# Fitting a minibinder to a bacterial ArsR family regulator

How do you cover a greasy patch of protein that has charges around its edge? That is the problem posed by this site on a bacterial ArsR family transcriptional regulator, where leucines, an isoleucine and phenylalanines lie alongside lysine, arginine and glutamate. All the structures and outcomes here come from computation, and none from experiment.

Here is the target: MIKAVAISAFGALAHEHRLQVFRMLIRKGPGGISAGDIAHRLGVPPSSLSFHLGQLERAGLIKSWRDQRRIIYAADIDGTRRVLTFLTEDCCDGHPEICGGLIAGNKARKGTPQRN

And here is our 87-residue starting binder: GEKEEIMKVLIKVFKVMIKLLKKDGNKKDAKKLEKKYKKAKKSKSLKEMIKLFKMIKKAVSKMEKPSEDLIMLLLIARALLFLLKNQ

The predicted pose of the binder on its target:
């Protein structure tokens, strides 16, 4: 993955509601969730949600399709995999055990070995 | 350039992390972090961003159950700092 794509994805995730949407869609899986249901679960106006969904979709993290009169959103598996691979393999200084534990469900306390 | 874009995203990431730390009820740490954030944002210095990141890591390490959002943002911030150091 090129750095520009990773940076764009990180920018899209730099918002409280966009993080919540992304995690919600990952947990749901390929069947997705309608825009209306996402708005209801987050408690945000539909217009505010539409902006956030656009940001995530432009970054390649989610995708959408029409189901009758509804728009359904799901995590983009390929885009998500590329970002997670970047976080765990491309930027961990060649130490995938440092980042891989976080992917495998490790606690937060185990995931900060790098010093600056 | 690319360095400026990375810095811009990192600043946004830190802002969200501090907002989440305010919500978790550790208000003294959040106030200290907010002051440091404003200084780091104004200077746009890699040194100041590293100092802020270390302060945020320490604040998160004190939490018994940090949210999944905080954990993901911590990883993102670390990745962005890695990119800045290797520019």

The binder meets the site with helices 1 and 4. We compare each variant with the baseline, the best design so far, and mutated positions always belong to the binder.

## K to R at position 23

We begin with K to R at position 23, and predicted binding is essentially unchanged. Neither side chain keeps hold of the target from this spot on helix 1, so the starting design remains our baseline.

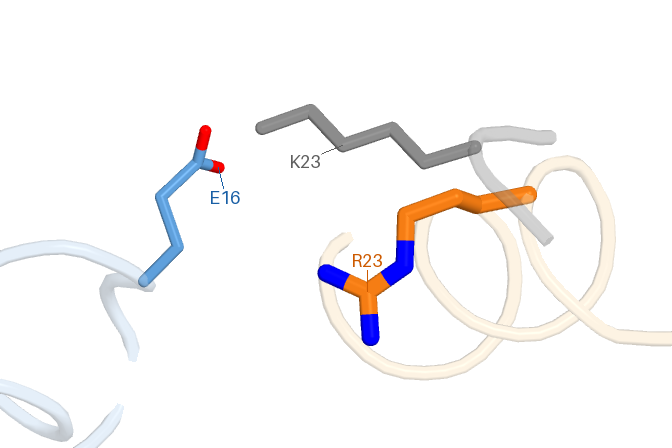
K to R at position 23, with the old side chain in gray, the new one in orange and target E16 in blue. Dashes in these pictures mark polar contacts in a single prediction; the discussion ignores those that don't recur across predictions.

## I to V at position 6

Changing I to V at position 6, on helix 1, is predicted to be harmless. Valine is one carbon smaller but still reaches target I7. With nothing gained, we keep isoleucine.

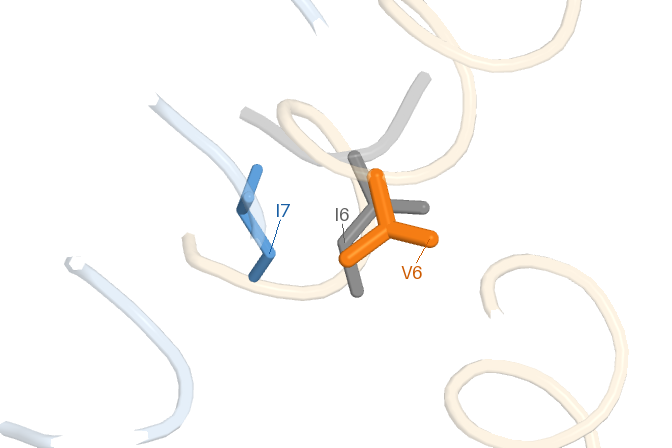
I to V at position 6, beside target I7.

## K to P at position 23

With K to P at position 23, predicted affinity holds level. Proline can disrupt a helix, but here it replaces a residue with no lasting target contact and makes none itself. Lysine stays.

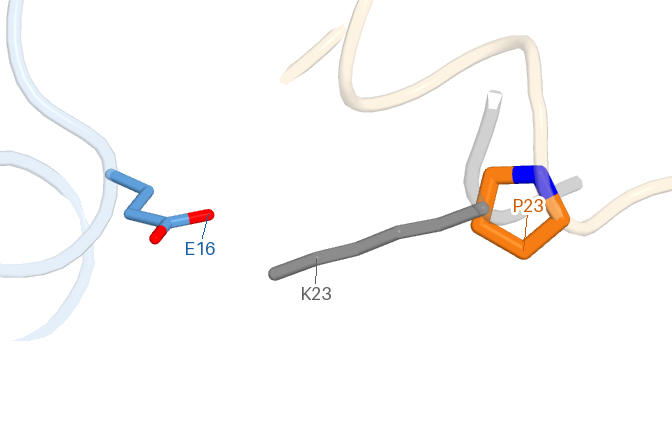
K to P at position 23, shown with target E16.

## L to M at position 83

For L to M at position 83, predicted binding is stronger. Both helix 4 side chains lie against target K3, I7 and F86, so the contacts alone don't explain it. Perhaps unbranched, flexible methionine settles more comfortably among them. This variant becomes the baseline.

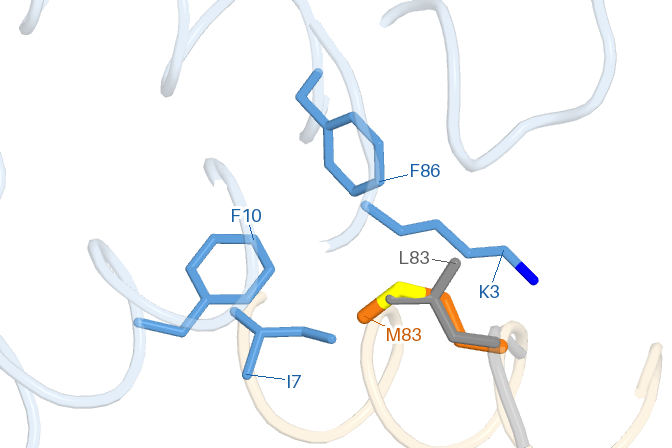
L to M at position 83, among target K3, I7, F10 and F86.

## M to F at position 72

M to F at position 72 leaves computed binding about where it was. Methionine on helix 4 touches target L19, while the ring also reaches L13 and L87, and binder V16 picks up target A14. The added contacts bring no clear benefit, so we retain methionine.

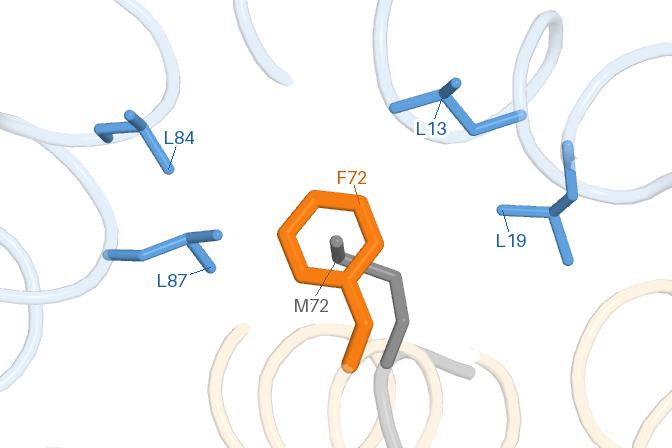
M to F at position 72, with target L13, L19, L84 and L87.

## E to W at position 68

Predicted affinity rises with E to W at position 68, on helix 4. Glutamate forms salt bridges with target R23 and R27, whereas tryptophan rests against R23. Binder D69 also loses its bridge to R23, and binder L75 gains target L87. A broad ring against arginine may be worth more than exposed ion pairs that compete with water. The baseline now carries W68 and M83.

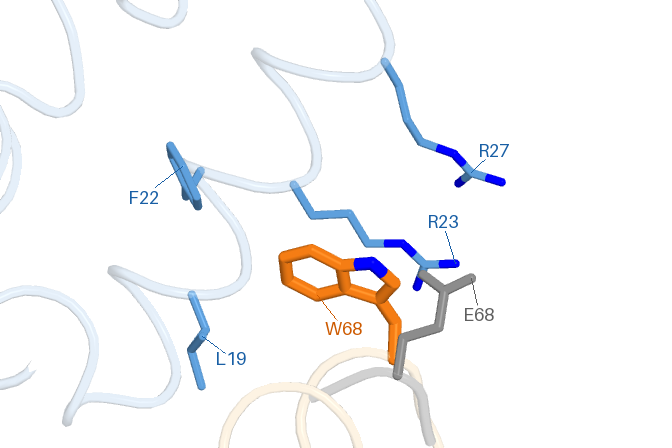
E to W at position 68, with target L19, F22, R23 and R27.

## I to F at position 76

The mutation I to F at position 76 is predicted to be harmful. Both residues meet target F10, L13 and L87 from helix 4, and binder W68 now touches target L19. The ring plausibly fits this hydrophobic cluster less well, and isoleucine stays.

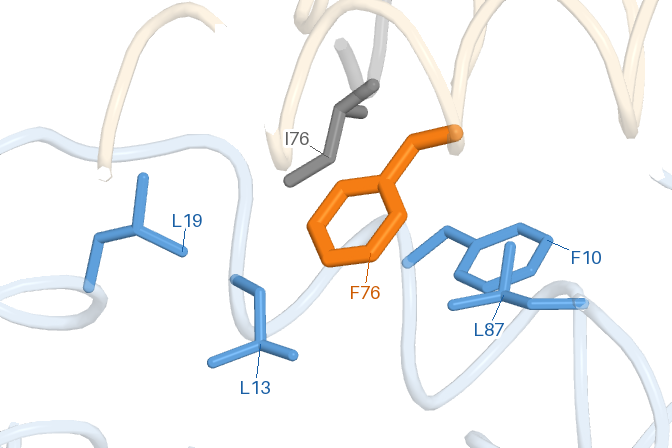
I to F at position 76, among target F10, L13, L19 and L87.

## W to Y at position 68

W to Y at position 68 gives a poorer predicted binder. Tyrosine still leans on target R23, and binder D69 recovers its salt bridge there, but binder L75 loses target L87. The smaller ring may cover the arginine less effectively, so we keep tryptophan.

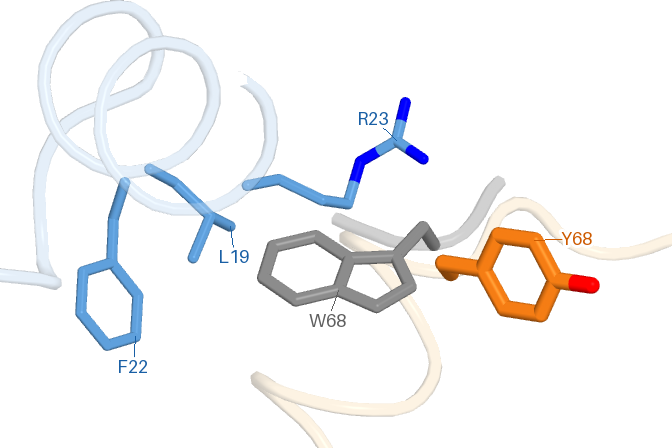
W to Y at position 68, with target L19, F22 and R23.

## E to D at position 5

After E to D at position 5, predicted affinity hardly moves. Either acid only grazes target I7 from helix 1, so shortening it probably disturbs little. The baseline stands.

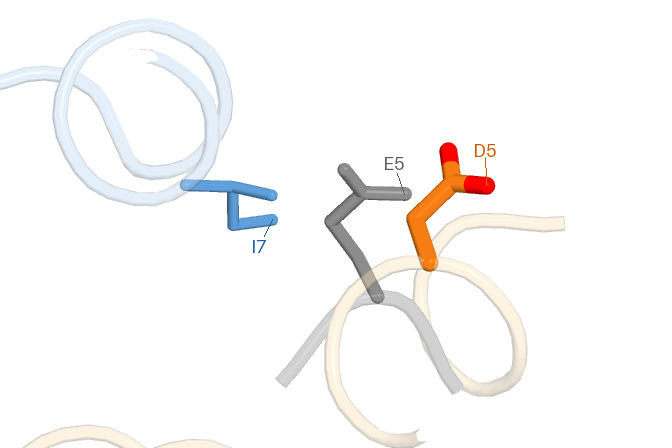
E to D at position 5, near target I7.

## I to F at position 6

Computed binding goes down with I to F at position 6. The ring keeps target I7 and adds K3, while binder V9 and A79 gain target I7 and C91, respectively. However, binder E2 loses its salt bridge to K3. Since valine is tolerated here, the extra bulk may be crowding that pair. We keep isoleucine.

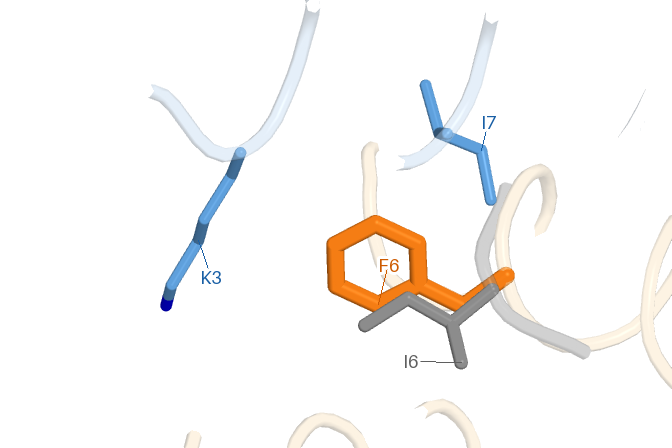
I to F at position 6, beside target K3 and I7.

## L to I at position 20

Swapping L to I at position 20 is predicted to be harmless. Leucine on helix 1 just brushes target E16, and isoleucine has no persistent contact, so little seems at stake. Leucine remains.

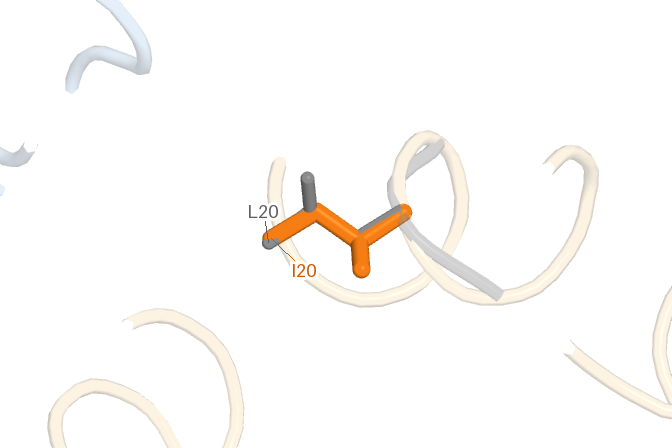
L to I at position 20, with the old binder overlaid on the new pose and no target residue close enough to draw.

## K to M at position 23

K to M at position 23 makes no real difference to predicted binding. Lysine's faint touch on target E16 disappears, and binder M72 gains target L102. The charge here appears dispensable, but the baseline stays as it is.

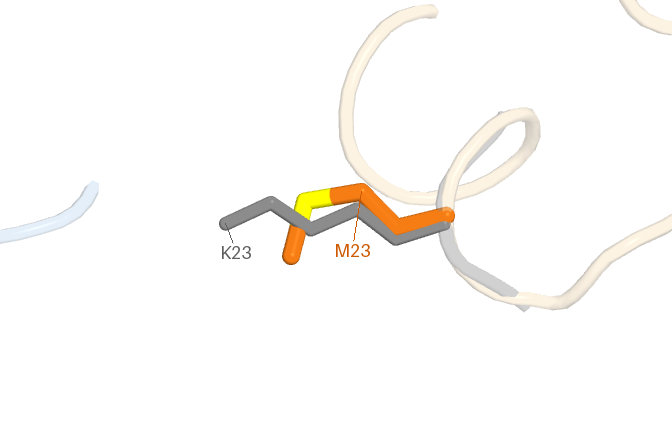
K to M at position 23, with the old binder overlaid on the new pose and no target residue near enough to show.

## M to K at position 72

With M to K at position 72, predicted affinity falls sharply. Methionine lightly touches target L19, L84 and L87, while lysine finds no stable partner, although binder L74 and L75 gain target L102 and I103, respectively. Given that phenylalanine is tolerated, the likely cost is placing a charge among leucines. We keep methionine.

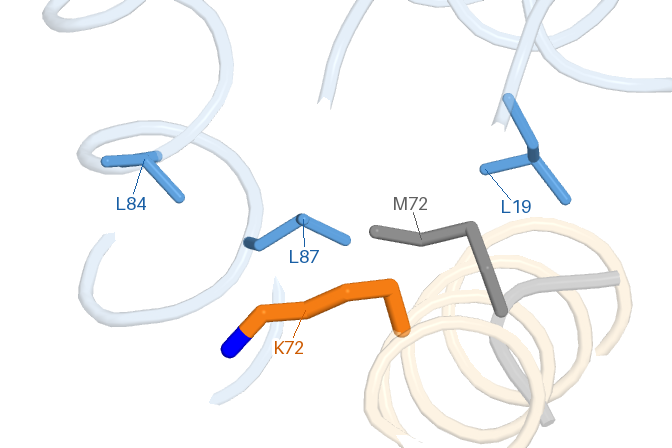
M to K at position 72, with target L19, L84 and L87.

## W to Q at position 68

Predicted binding is weaker for W to Q at position 68. Glutamine still contacts target R23, binder D69 regains its bridge to that arginine, and binder F82 meets target C91. These apparently cannot replace the large aromatic face, so tryptophan stays.

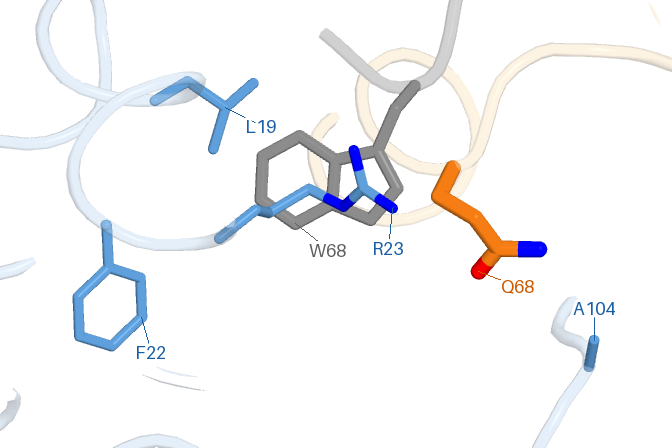
W to Q at position 68, with target L19, F22, R23 and A104.

## E to S at position 5

E to S at position 5 yields a comparable predicted binder. Serine skims target I7 as glutamate does, and binder A79 and F82 gain target C91. This position seems not to need its charge, and we leave the baseline alone.

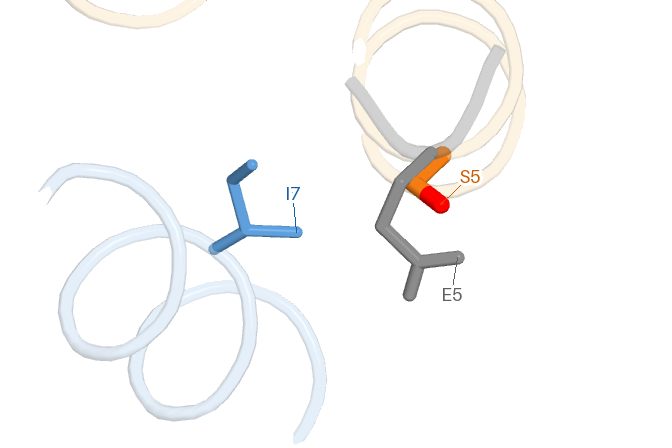
E to S at position 5, near target I7.

## R to D at position 78

When we change R to D at position 78, computed binding goes down. Arginine on helix 4 has no firm target contact, aspartate grazes target C91, and binder D69 again pairs with target R23. The contacts offer no clear cause, though repulsion from nearby target D93 is possible. Arginine stays.

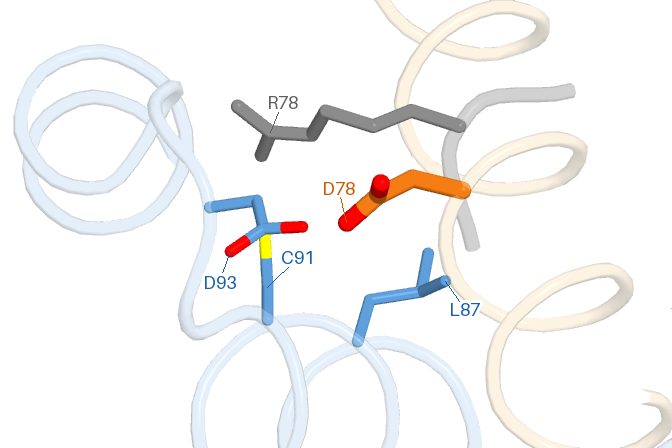
R to D at position 78, with target L87, C91 and D93.

## F to Y at position 82

For F to Y at position 82, predicted affinity is about the same. Phenylalanine on helix 4 has no consistent partner, and tyrosine, with its added hydroxyl, only brushes target D90 and D93. We keep phenylalanine.

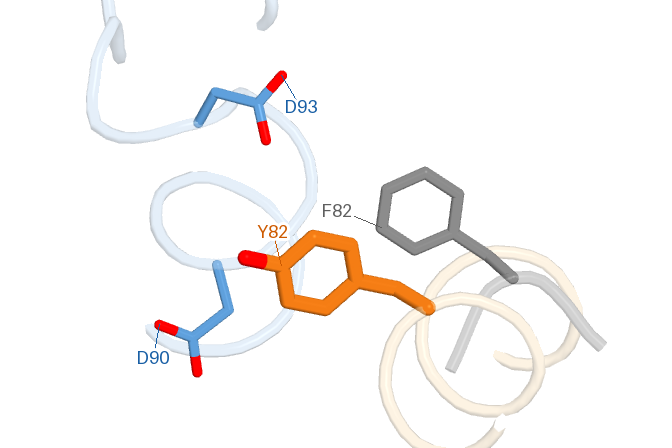
F to Y at position 82, near target D90 and D93.

## V to F at position 9

V to F at position 9 makes a much poorer predicted binder. Valine on helix 1 sits against target F10 and G11. The ring keeps G11 but trades F10 for I7, while binder V13 gains target A14. Glycine lets a helix approach closely, and a large ring may spoil that fit. Valine stays.

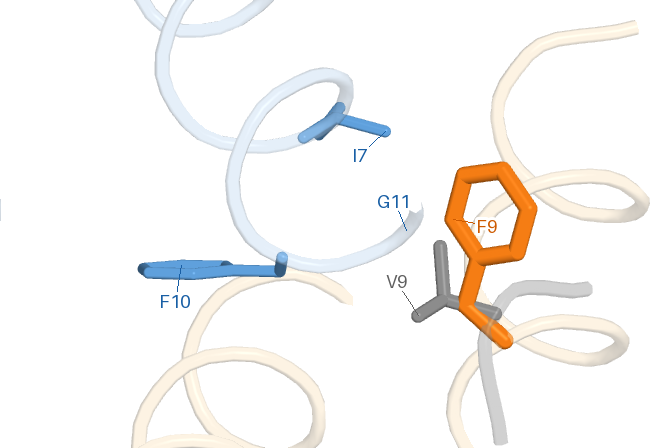
V to F at position 9, with target I7, F10 and G11.

## What this target wants from a binder

The best design carries two mutations, L to M at position 83 and E to W at position 68. Its predicted binding is much stronger than at the start, and its interface is modelled with confidence.

Here is its sequence: GEKEEIMKVLIKVFKVMIKLLKKDGNKKDAKKLEKKYKKAKKSKSLKEMIKLFKMIKKAVSKMEKPSWDLIMLLLIARALLFMLKNQ

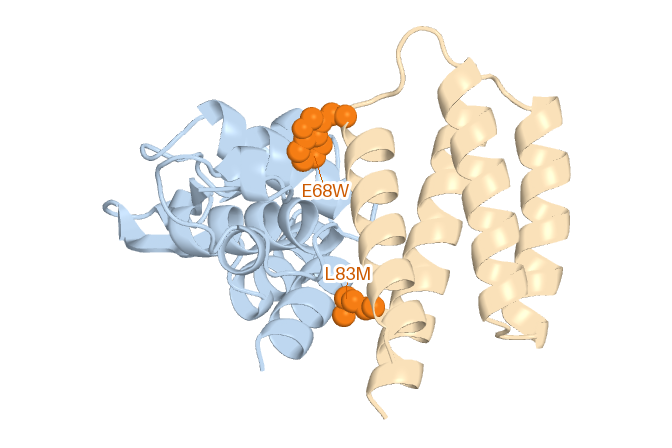
The final complex, with the target in pale blue, the binder in pale orange and the side chains that differ from the start as orange spheres.

The predictions favor a hydrophobic center of modestly sized side chains. Binder V9, I76, A79 and L80 gather around target F10, and I6 meets target I7. Binder L73 and L75 cover target L19 and L87, respectively. Methionine is preferred over leucine at position 83, against target K3, I7 and F86, and position 72 does best with a nonpolar residue, either methionine or phenylalanine.

Toward the edge, the predictions favor tryptophan at position 68, against target R23, over glutamate, tyrosine or glutamine. Salt bridges remain from binder E2 to target K3 and from binder K19 to target E16, though neither binder residue is mutated here. Positions 5, 20, 23 and 82 tolerate the changes tried.

The changes to avoid, by these predictions, are phenylalanine at positions 6 and 76, aspartate at 78 and, above all, phenylalanine at 9 or lysine at 72. On this surface, fit and chemical match appear to matter more than added contacts.